Substitutions in a nanobody against a thioredoxin-like fold protein

The target was a thioredoxin-like fold domain-containing protein from Candidatus Saccharibacteria, or possibly one domain of it.

Target sequence: MRVVVVYKQATDYARRVDEFLEDFKRQTGRELETLDPDTREGSGFAQTYDVVEYPTIIAISDDGQIQNQWKGLPLPTLSEVSYYV

Starting nanobody, numbered sequentially along the chain: QVQLVETGGGLVQPGGSLRLSCTASGFPLSEFYMNWVRQAPGKGLEWLSGITRGSDRTSYADSVKGRFTISRDNAKNTLYLQMNSLQPDDTAVYFCARHIPSEHDYFYYDDGYWGQGTQVTVSS

A model of the two together, with the target as the first chain:
């Protein structure tokens, strides 16, 4: 299972994502993968999974199937996301 | 009661460095996402940088990325901005800002959660 947070820094929503990521790591002991869609890697990921809205949190099974995704704001709860890690 | 006080500004030559401090009183800094903003003469406010409550994540405007470093010491109730490679365009009044979450706003201008600012002047 892979949980990826796709978002851009220096945006009006980024502070909410950064606080969520800090809280998630501190409460669960796990660090979520992040991708910036303006990088080569992040742009390729966003194209593969049709991520066009930010922020997006996406849970992907080991065979590449989308298990859940949360588009835009508000962000899901820590519990909702931690279910997939 | 709630107060933020910025210090560390001054006159510096191009290419120089300054370290700004922001000391909070009346509230625990550790409970807030904190920001640095600036206002150049005749211009509006420009957001520069933000830092999470525990310092695990930092964020920067493109105009300062690689030159400025935000940090905090929650035990001292103090926020910092290390400014390197200063240029004349960095001349401004610098403010620290307590962040209260809003989906369309980095800070609350009308809530009195700003300091009075510290002047930074970059001139040869």
């Amino acid at each position: 299972m892979r949980v990826v947070v796709v978002y851009k820094q220096a945006t009006d929503y980024a502070r909410r994502v950064d606080e969520f990521l800090e809280d998630f790591k501190r409460q669960t002991g796990r660090e979520l993968e992040t991708l910036d869609p303006d990088t080569r890697e992040g742009s390729g990921f966003a194209q593969t999974y049709d991520v066009v809205e930010y922020p997006t949190i996406i849970a992907i099974s080991d065979d590449g199937q989308i298990q859940n995704q949360w588009k835009g704001l508000p962000l899901p709860t820590l519990s909702e996301v931690s279910y997939y890690v | 009661q709630v107060q933020l006080v910025e210090t560390g500004g001054g006159l510096v030559q191009p290419g120089g460095s300054l370290r700004l401090s922001c000391t909070a009183s009346g509230f625990p800094l550790s409970e807030f996402y904190m920001n640095w903003v600036r206002q150049a003469p005749g211009k509006g406010l420009e957001w520069l940088s933000g830092i999470t409550r525990g310092s695990d994540r930092t964020s920067y405007a493109d105009s300062v990325k690689g030159r400025f470093t935000i940090s905090r010491d929650n035990a001292k109730n103090t926020l910092y901005l290390q400014m390197n490679s200063l240029q004349p365009d960095d001349t401004a009044v610098y403010f620290c800002a307590r962040h209260i979450p809003s989906e369309h706003d980095y800070f609350y201008y009308d809530d009195g959660y700003w300091g009075q600012g510290t002047q930074v002047t970059v001139s040869s």

All structures and changes in binding were computed, not measured in the laboratory.

The first mutant carried R to Y at position 53 in the nanobody's CDR2 and H to Y at position 104 in CDR3, and was expected to bind far more weakly than the starting design. R53 had formed salt bridges with target E19 and D23, whereas H104 had no steady partner. The mutant could not be placed reliably on the target. Loss of the positive charge facing two helical acids was the likelier cause, although neither substitution was made alone.

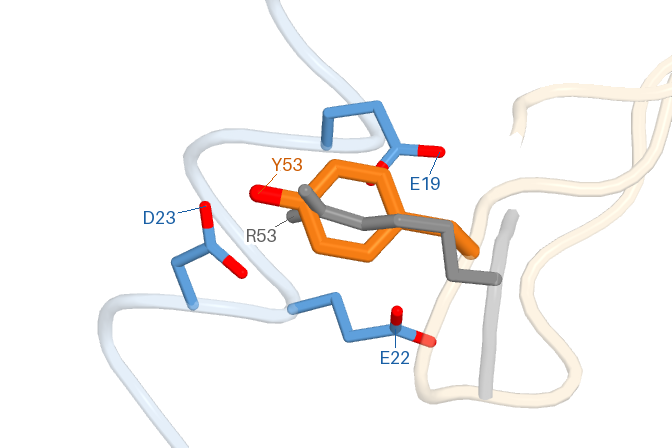
R to Y at position 53, overlaid on the starting pose, with the old side chain gray, the new one orange and target E19, E22 and D23 blue. The close-ups each come from a single predicted structure, whose polar contacts are dashed; the text goes by what most predictions agree on, which may be fewer bonds.

Following R to L at position 53, S to L at position 59 and Y to I at position 106, predicted affinity fell sharply relative to the parent, the best design so far. In the parent, R53 had paired with target acids, S59 in CDR2 had grazed target Q9, A10 and D18, and Y106 in CDR3 had rested on target D12. Leucine could not supply the salt bridges of R53, but with no dependable structure of the complex, the loss could not be apportioned.

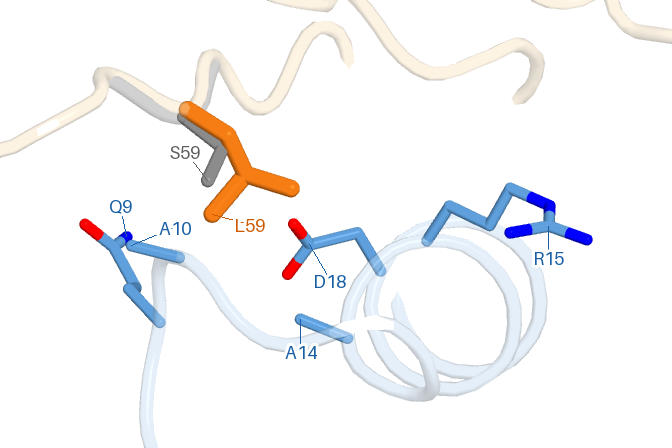
S to L at position 59, overlaid on the parent's pose near target Q9, A10 and D18.

According to the predictions, D to F at position 56 with H to D at position 99 likely had little effect on binding. D56 in CDR2 had formed a salt bridge with target R26 but lay near the like charge of E22. Phenylalanine gave up both interactions to lie against target L21, E22, K25 and E31. In CDR3, D99 replaced the histidine's hydrogen bond to target R15 with a salt bridge. These exchanges brought no net advantage, and the parent was kept.

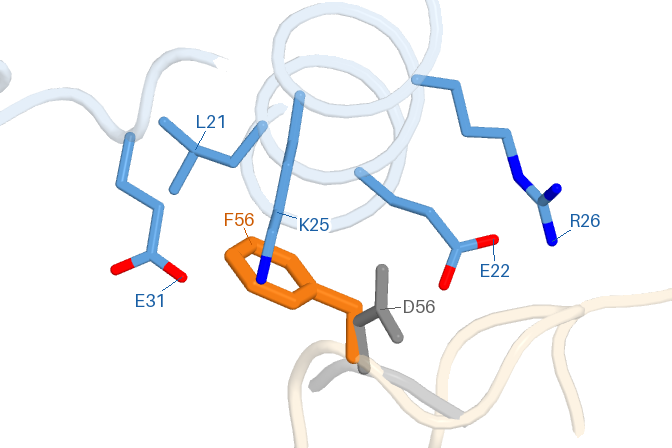
D to F at position 56, with target L21, E22, K25, R26 and E31.

Introducing D to F at position 56 alone left computed binding about the same. The ring covered the same target residues, while binder G54 lost its backbone hydrogen bond to target R26 and binder R53 came near that arginine's like charge. Added packing and relief of acid repulsion may have roughly balanced these costs and the lost salt bridge.

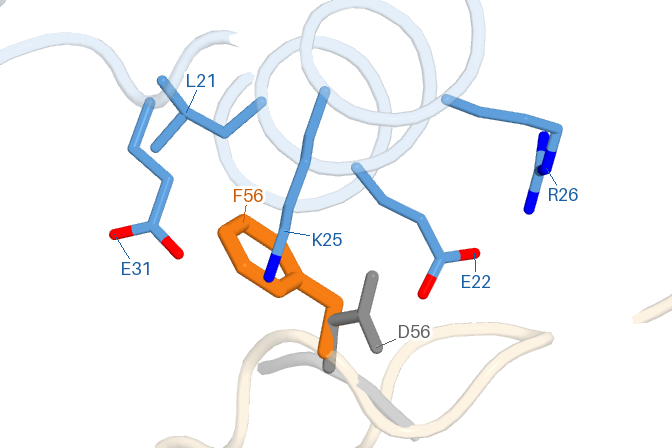
D to F at position 56 as a single substitution, with target L21, E22, K25, R26 and E31.

The combination of D to N at position 56, S to G at position 59 and D to G at position 105 was expected to weaken binding greatly. No credible binding orientation emerged. Asparagine could not keep the salt bridge to target R26, and the two glycines may have loosened their loops, including the stretch of CDR3 where the D105 backbone had bonded to target R15.

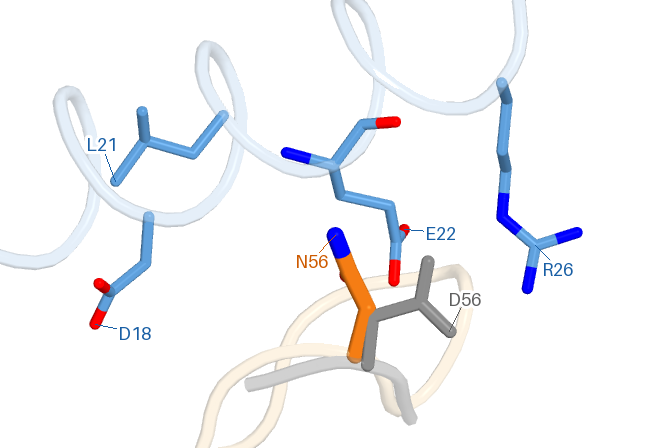
D to N at position 56, overlaid on the parent's pose near target E22 and R26.

After Y to S at position 33, R to V at position 57 and Y to E at position 106, modelled affinity dropped far below the parent's, and the fit became uncertain. Y33 in CDR1 had lain against target R15 and E19. R57 in CDR2 had hydrogen-bonded to target Y7, touched L21 and formed a salt bridge with D18. The shorter replacements probably could not reach these partners, and E106 would have brought an acid toward target D12.

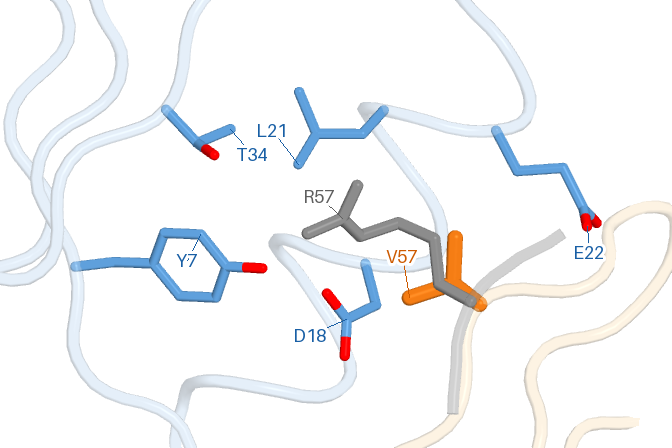
R to V at position 57, overlaid on the parent's pose near target Y7, D18 and L21.

By the calculations, D to F at position 56, H to D at position 99 and I to A at position 100 together likely enhanced binding, and this mutant became the parent. F56 lay against target E22 and K25, and D99 paired with target R15. Because those two substitutions had been neutral together, the alanine made the difference in this background. Yet I100 had made no steady contact and A100 only brushed target R15, so the contacts did not explain the gain. A smaller residue may have let CDR3 settle more comfortably.

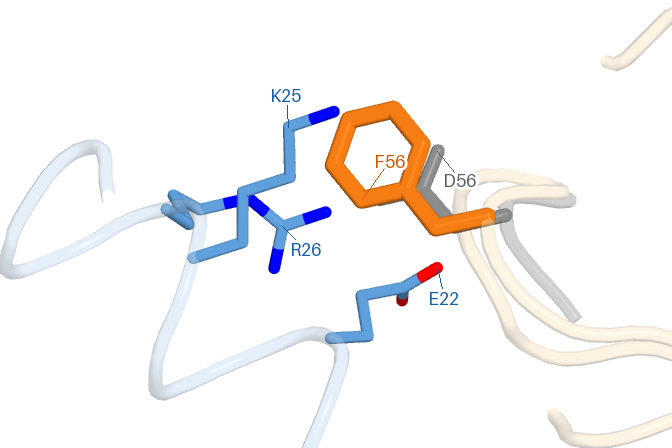
D to F at position 56, with target E22, K25 and R26.

Introducing T to K at position 52 lowered predicted binding severely and left no well-defined complex. This CDR2 threonine had nestled against target D18, E19 and E22, hydrogen-bonding to the last. Although lysine complemented those acids in charge, it was probably too long for the space.

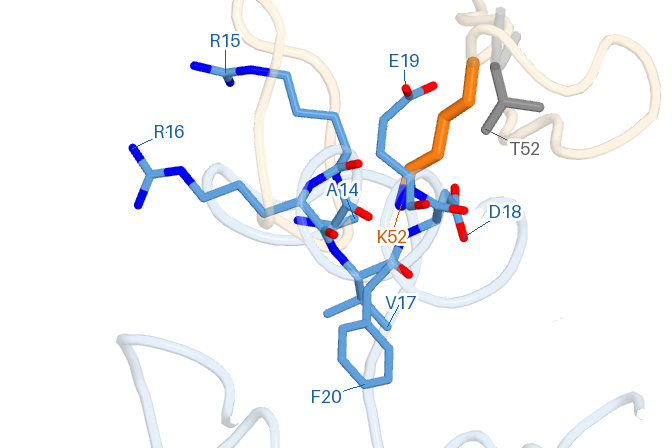
T to K at position 52, overlaid on the parent's pose near target R15, D18 and E19.

The substitution Y to D at position 108 was expected to leave binding essentially unchanged, and was not retained. Neither side chain at this CDR3 position touched the target steadily, which plausibly explained its tolerance of such different chemistry.

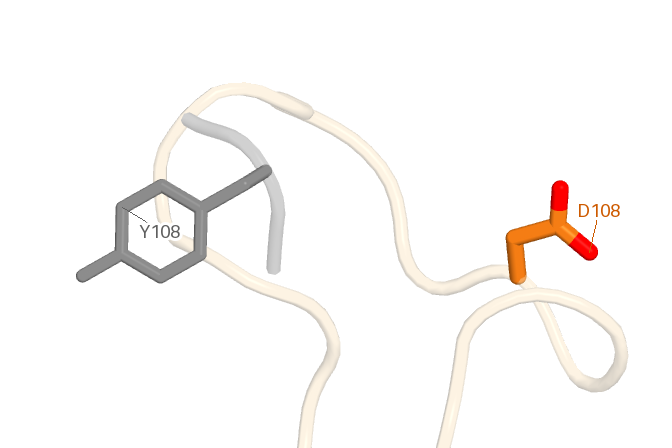
Y to D at position 108, with the parent overlaid on the mutant's pose and no target residue close enough to draw.

Following F to G at position 56, computed affinity decreased steeply, and the nanobody's placement became unreliable. Glycine removed the side chain that had covered target E22 and K25. Since aspartate had earlier served about as well as phenylalanine, the need was probably less for a ring than for some side chain to meet E22 and restrain the loop.

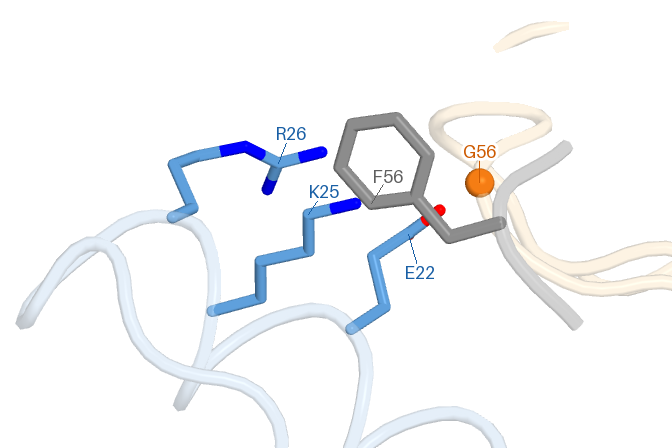
F to G at position 56, with target E22, K25 and R26.

Judging from the predictions, R to W at position 57 with S to I at position 59 likely diminished binding greatly. R57 had bonded to target Y7 and D18, and in this parent S59 touched target Q9 and hydrogen-bonded to D18. The mutant gave no trustworthy complex, perhaps because two bulky, uncharged groups had replaced two polar partners of the same aspartate.

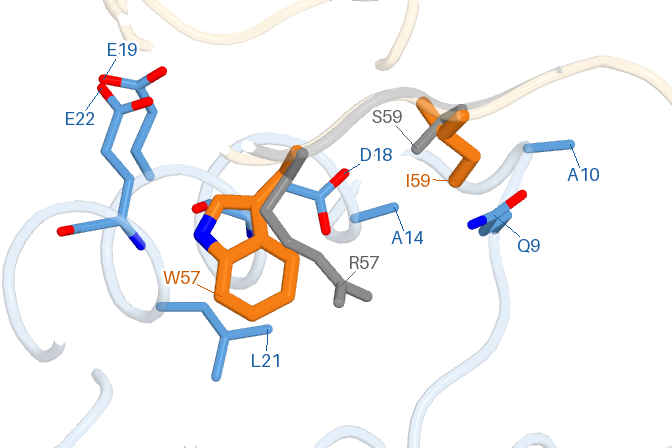
R to W at position 57 and S to I at position 59, overlaid on the parent's pose near target Q9, D18 and L21.

Introducing T to N at position 52 reduced modelled binding drastically, with no settled orientation on the target. Asparagine could in principle have donated a hydrogen bond to target E22, as threonine had. The result suggested that polarity was insufficient here, and that threonine's compact shape and hydroxyl placement mattered.

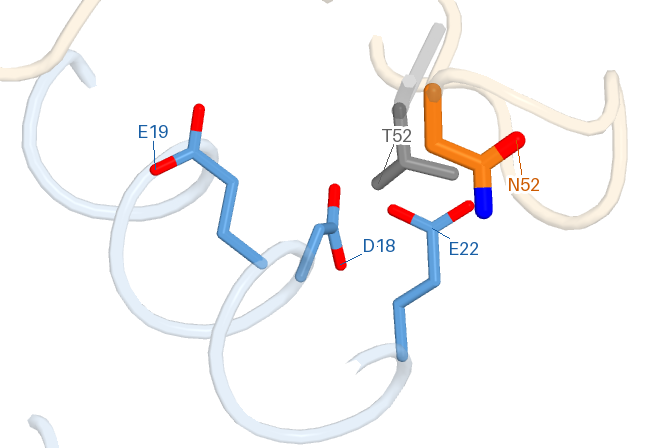
T to N at position 52, with target D18, E19 and E22.

A mutant with T to I at position 52, F to H at position 56 and S to Q at position 59 was expected to bind much more weakly, and its contacts could not be assigned. Isoleucine kept threonine's branching but lacked the hydroxyl for target E22. Altered packing at position 56, or a longer side chain where S59 had met target Q9 and D18, could also have contributed.

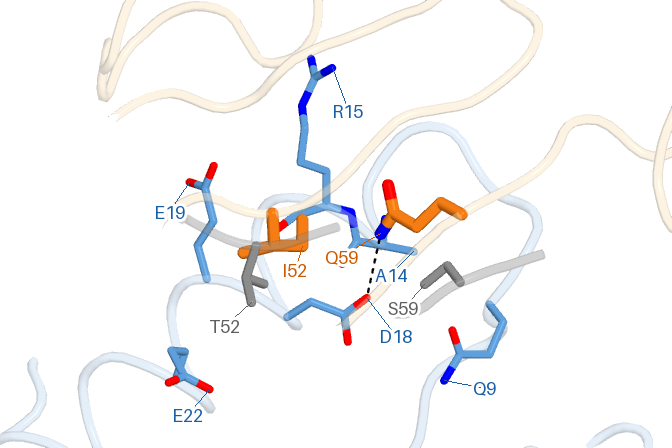
S to Q at position 59 and T to I at position 52, with target Q9, D18, E19 and E22.

After E to D at position 103, predicted affinity stayed near the parent's. E103 in CDR3 had only skimmed target R16, whereas aspartate made a salt bridge and a backbone hydrogen bond with it. The cost of stripping water from the charges may have offset their attraction. The substitution was not carried forward.

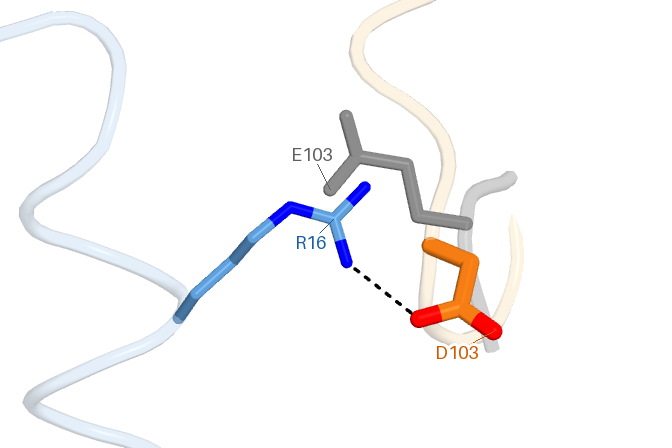
E to D at position 103, with target R16.

According to the calculations, G to H at position 54, A to Y at position 100 and E to Q at position 103 likely caused a large loss of binding. The bound arrangement was uncertain. The G54 backbone had bonded to target E22, while A100 and E103 had lightly touched target R15 and R16, respectively. Histidine may have distorted CDR2, and tyrosine restored bulk where a small residue had been favored, but neither effect was isolated.

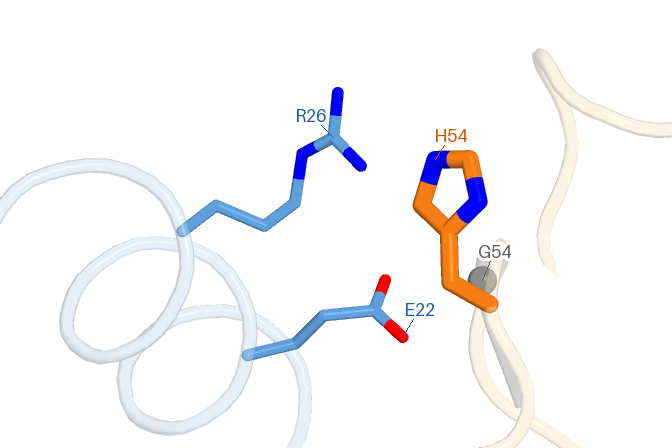
G to H at position 54, with target E22 and R26.

Introducing G to K at position 54 and D to W at position 99 lowered computed binding sharply, and no convincing complex resulted. Tryptophan could not reproduce the salt bridge from D99 to target R15, and lysine may have disturbed the CDR2 backbone beside target E22. Either could have been responsible.

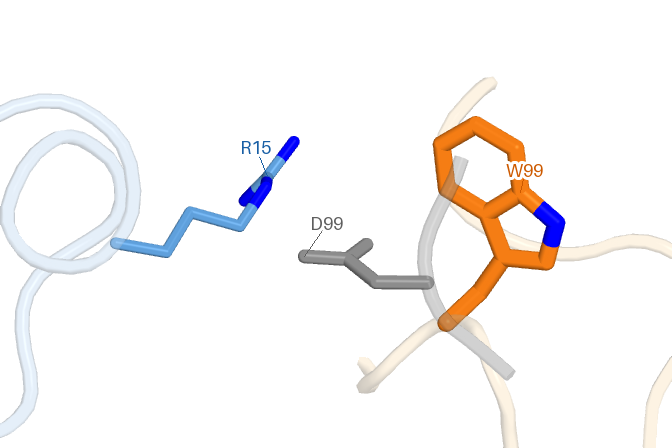
D to W at position 99, overlaid on the parent's pose near target R15.

The substitution G to L at position 112 was expected to strengthen binding greatly, and this mutant became the parent. Neither residue at this CDR3 position made steady contact with the target. Elsewhere, the backbone of binder H104 gained hydrogen bonds to target R15 and R16, and binder S59 traded its bond to target D18 for one to the backbone of A10. Leucine therefore seemed to act indirectly, possibly by steadying CDR3 in a shape suited to the two arginines.

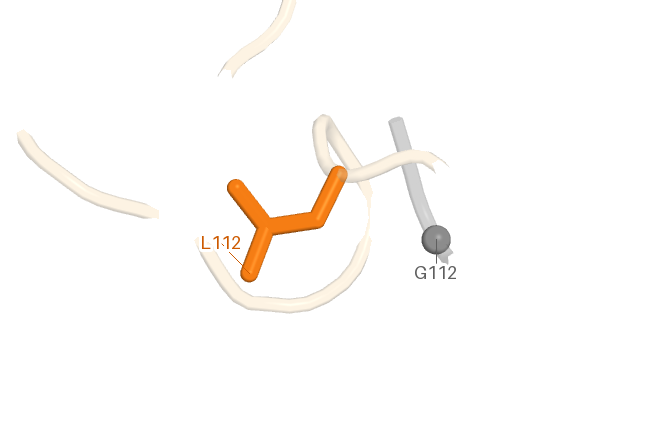
G to L at position 112, with no target residue close enough to draw.

Following F to L at position 56 and D to P at position 105, predicted affinity increased, and both were carried forward. L56 kept the packing and backbone bond with target E22 but gave up the ring's contacts with L21, K25 and E31. P105, like the aspartate, touched target L73 and bonded through its backbone to R15, while binder P101 gained a backbone bond to target R16. Proline may have preorganized CDR3, although its contribution could not be separated from that of leucine.

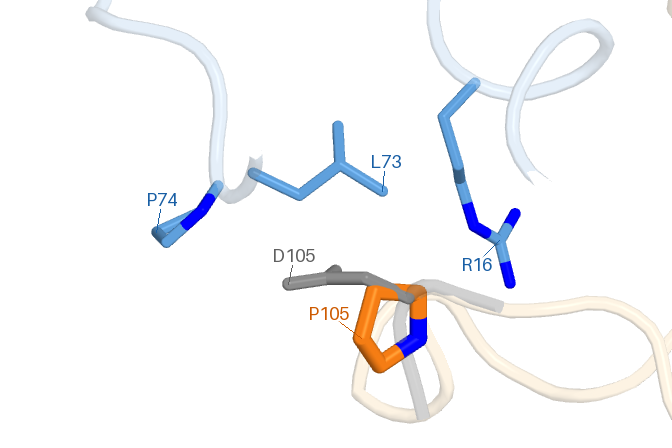
D to P at position 105, with target R16, L73 and P74.

By the predictions, T to S at position 52, H to Y at position 104 and F to Y at position 107 likely diminished binding greatly. S52 still bonded to target E22 but no longer lay against D18 and E19. Y104 kept the backbone bond to target R16 and lost that to R15. F107 had rested on target D12 and R15 and bonded backbone to backbone with D12, whereas Y107 made only glancing contacts. A salt bridge from binder D99 to target R16 also disappeared, as did hydrogen bonds from binder R53 and S59 to target E22 and Q9. Several local losses appeared to have accumulated.

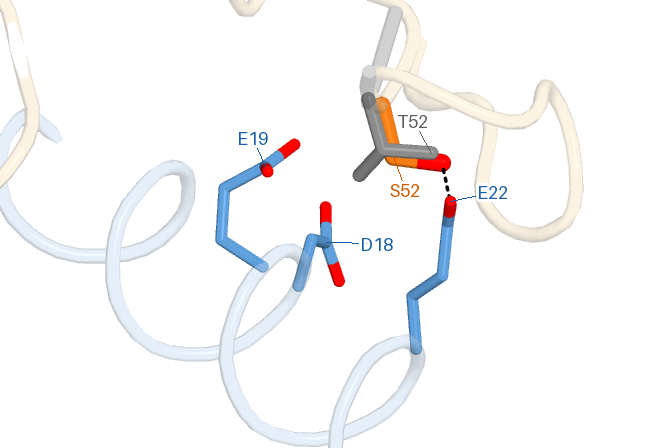
T to S at position 52, with target D18, E19 and E22.

The best design overall carried D to L at position 56, H to D at position 99, I to A at position 100, D to P at position 105 and G to L at position 112. It was predicted to bind far better than the start, through a confidently modelled interface.

Final sequence: QVQLVETGGGLVQPGGSLRLSCTASGFPLSEFYMNWVRQAPGKGLEWLSGITRGSLRTSYADSVKGRFTISRDNAKNTLYLQMNSLQPDDTAVYFCARDAPSEHPYFYYDDLYWGQGTQVTVSS

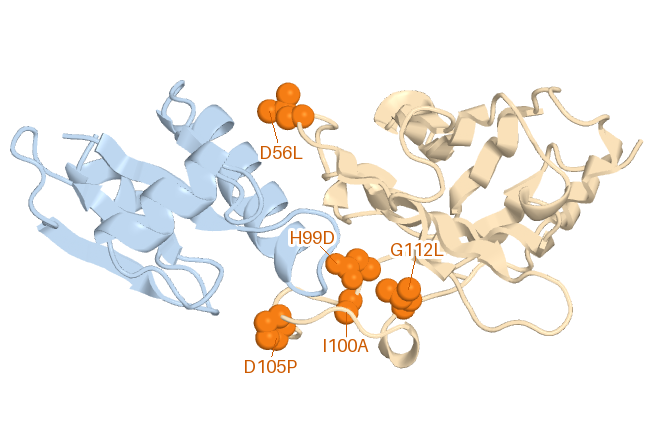
The final complex, with the target pale blue, the nanobody pale orange and the side chains that differ from the start as orange spheres.

The predictions favored a binder that matched both the acidic and the basic parts of one target helix. Against target D18, E19, E22 and D23, CDR2 presented arginines at positions 53 and 57, a compact threonine at 52, and backbone hydrogen bonds from positions 53 to 56 converging on E22. Glycine at 54 and serine at 59 were retained, though their replacements were tested only in combinations. Position 56 accommodated aspartate, phenylalanine or leucine.

Against target R15 and R16, the favored CDR3 offered an aspartate at 99 and backbone bonds from 101, 104 and 105. Aromatic binder residues completed the interface, with Y33 on target R15 and E19, framework W47 on target A10, and Y106 and F107 around target D12. The predictions also favored alanine at 100, leucine at 112 and, together with leucine at 56, proline at 105, probably for their influence on loop shape. They disfavored lysine or asparagine at 52, glycine at 56, and combinations that removed the CDR2 arginines, put bulky residues at 54 or 59, or replaced Y33, Y106 or F107.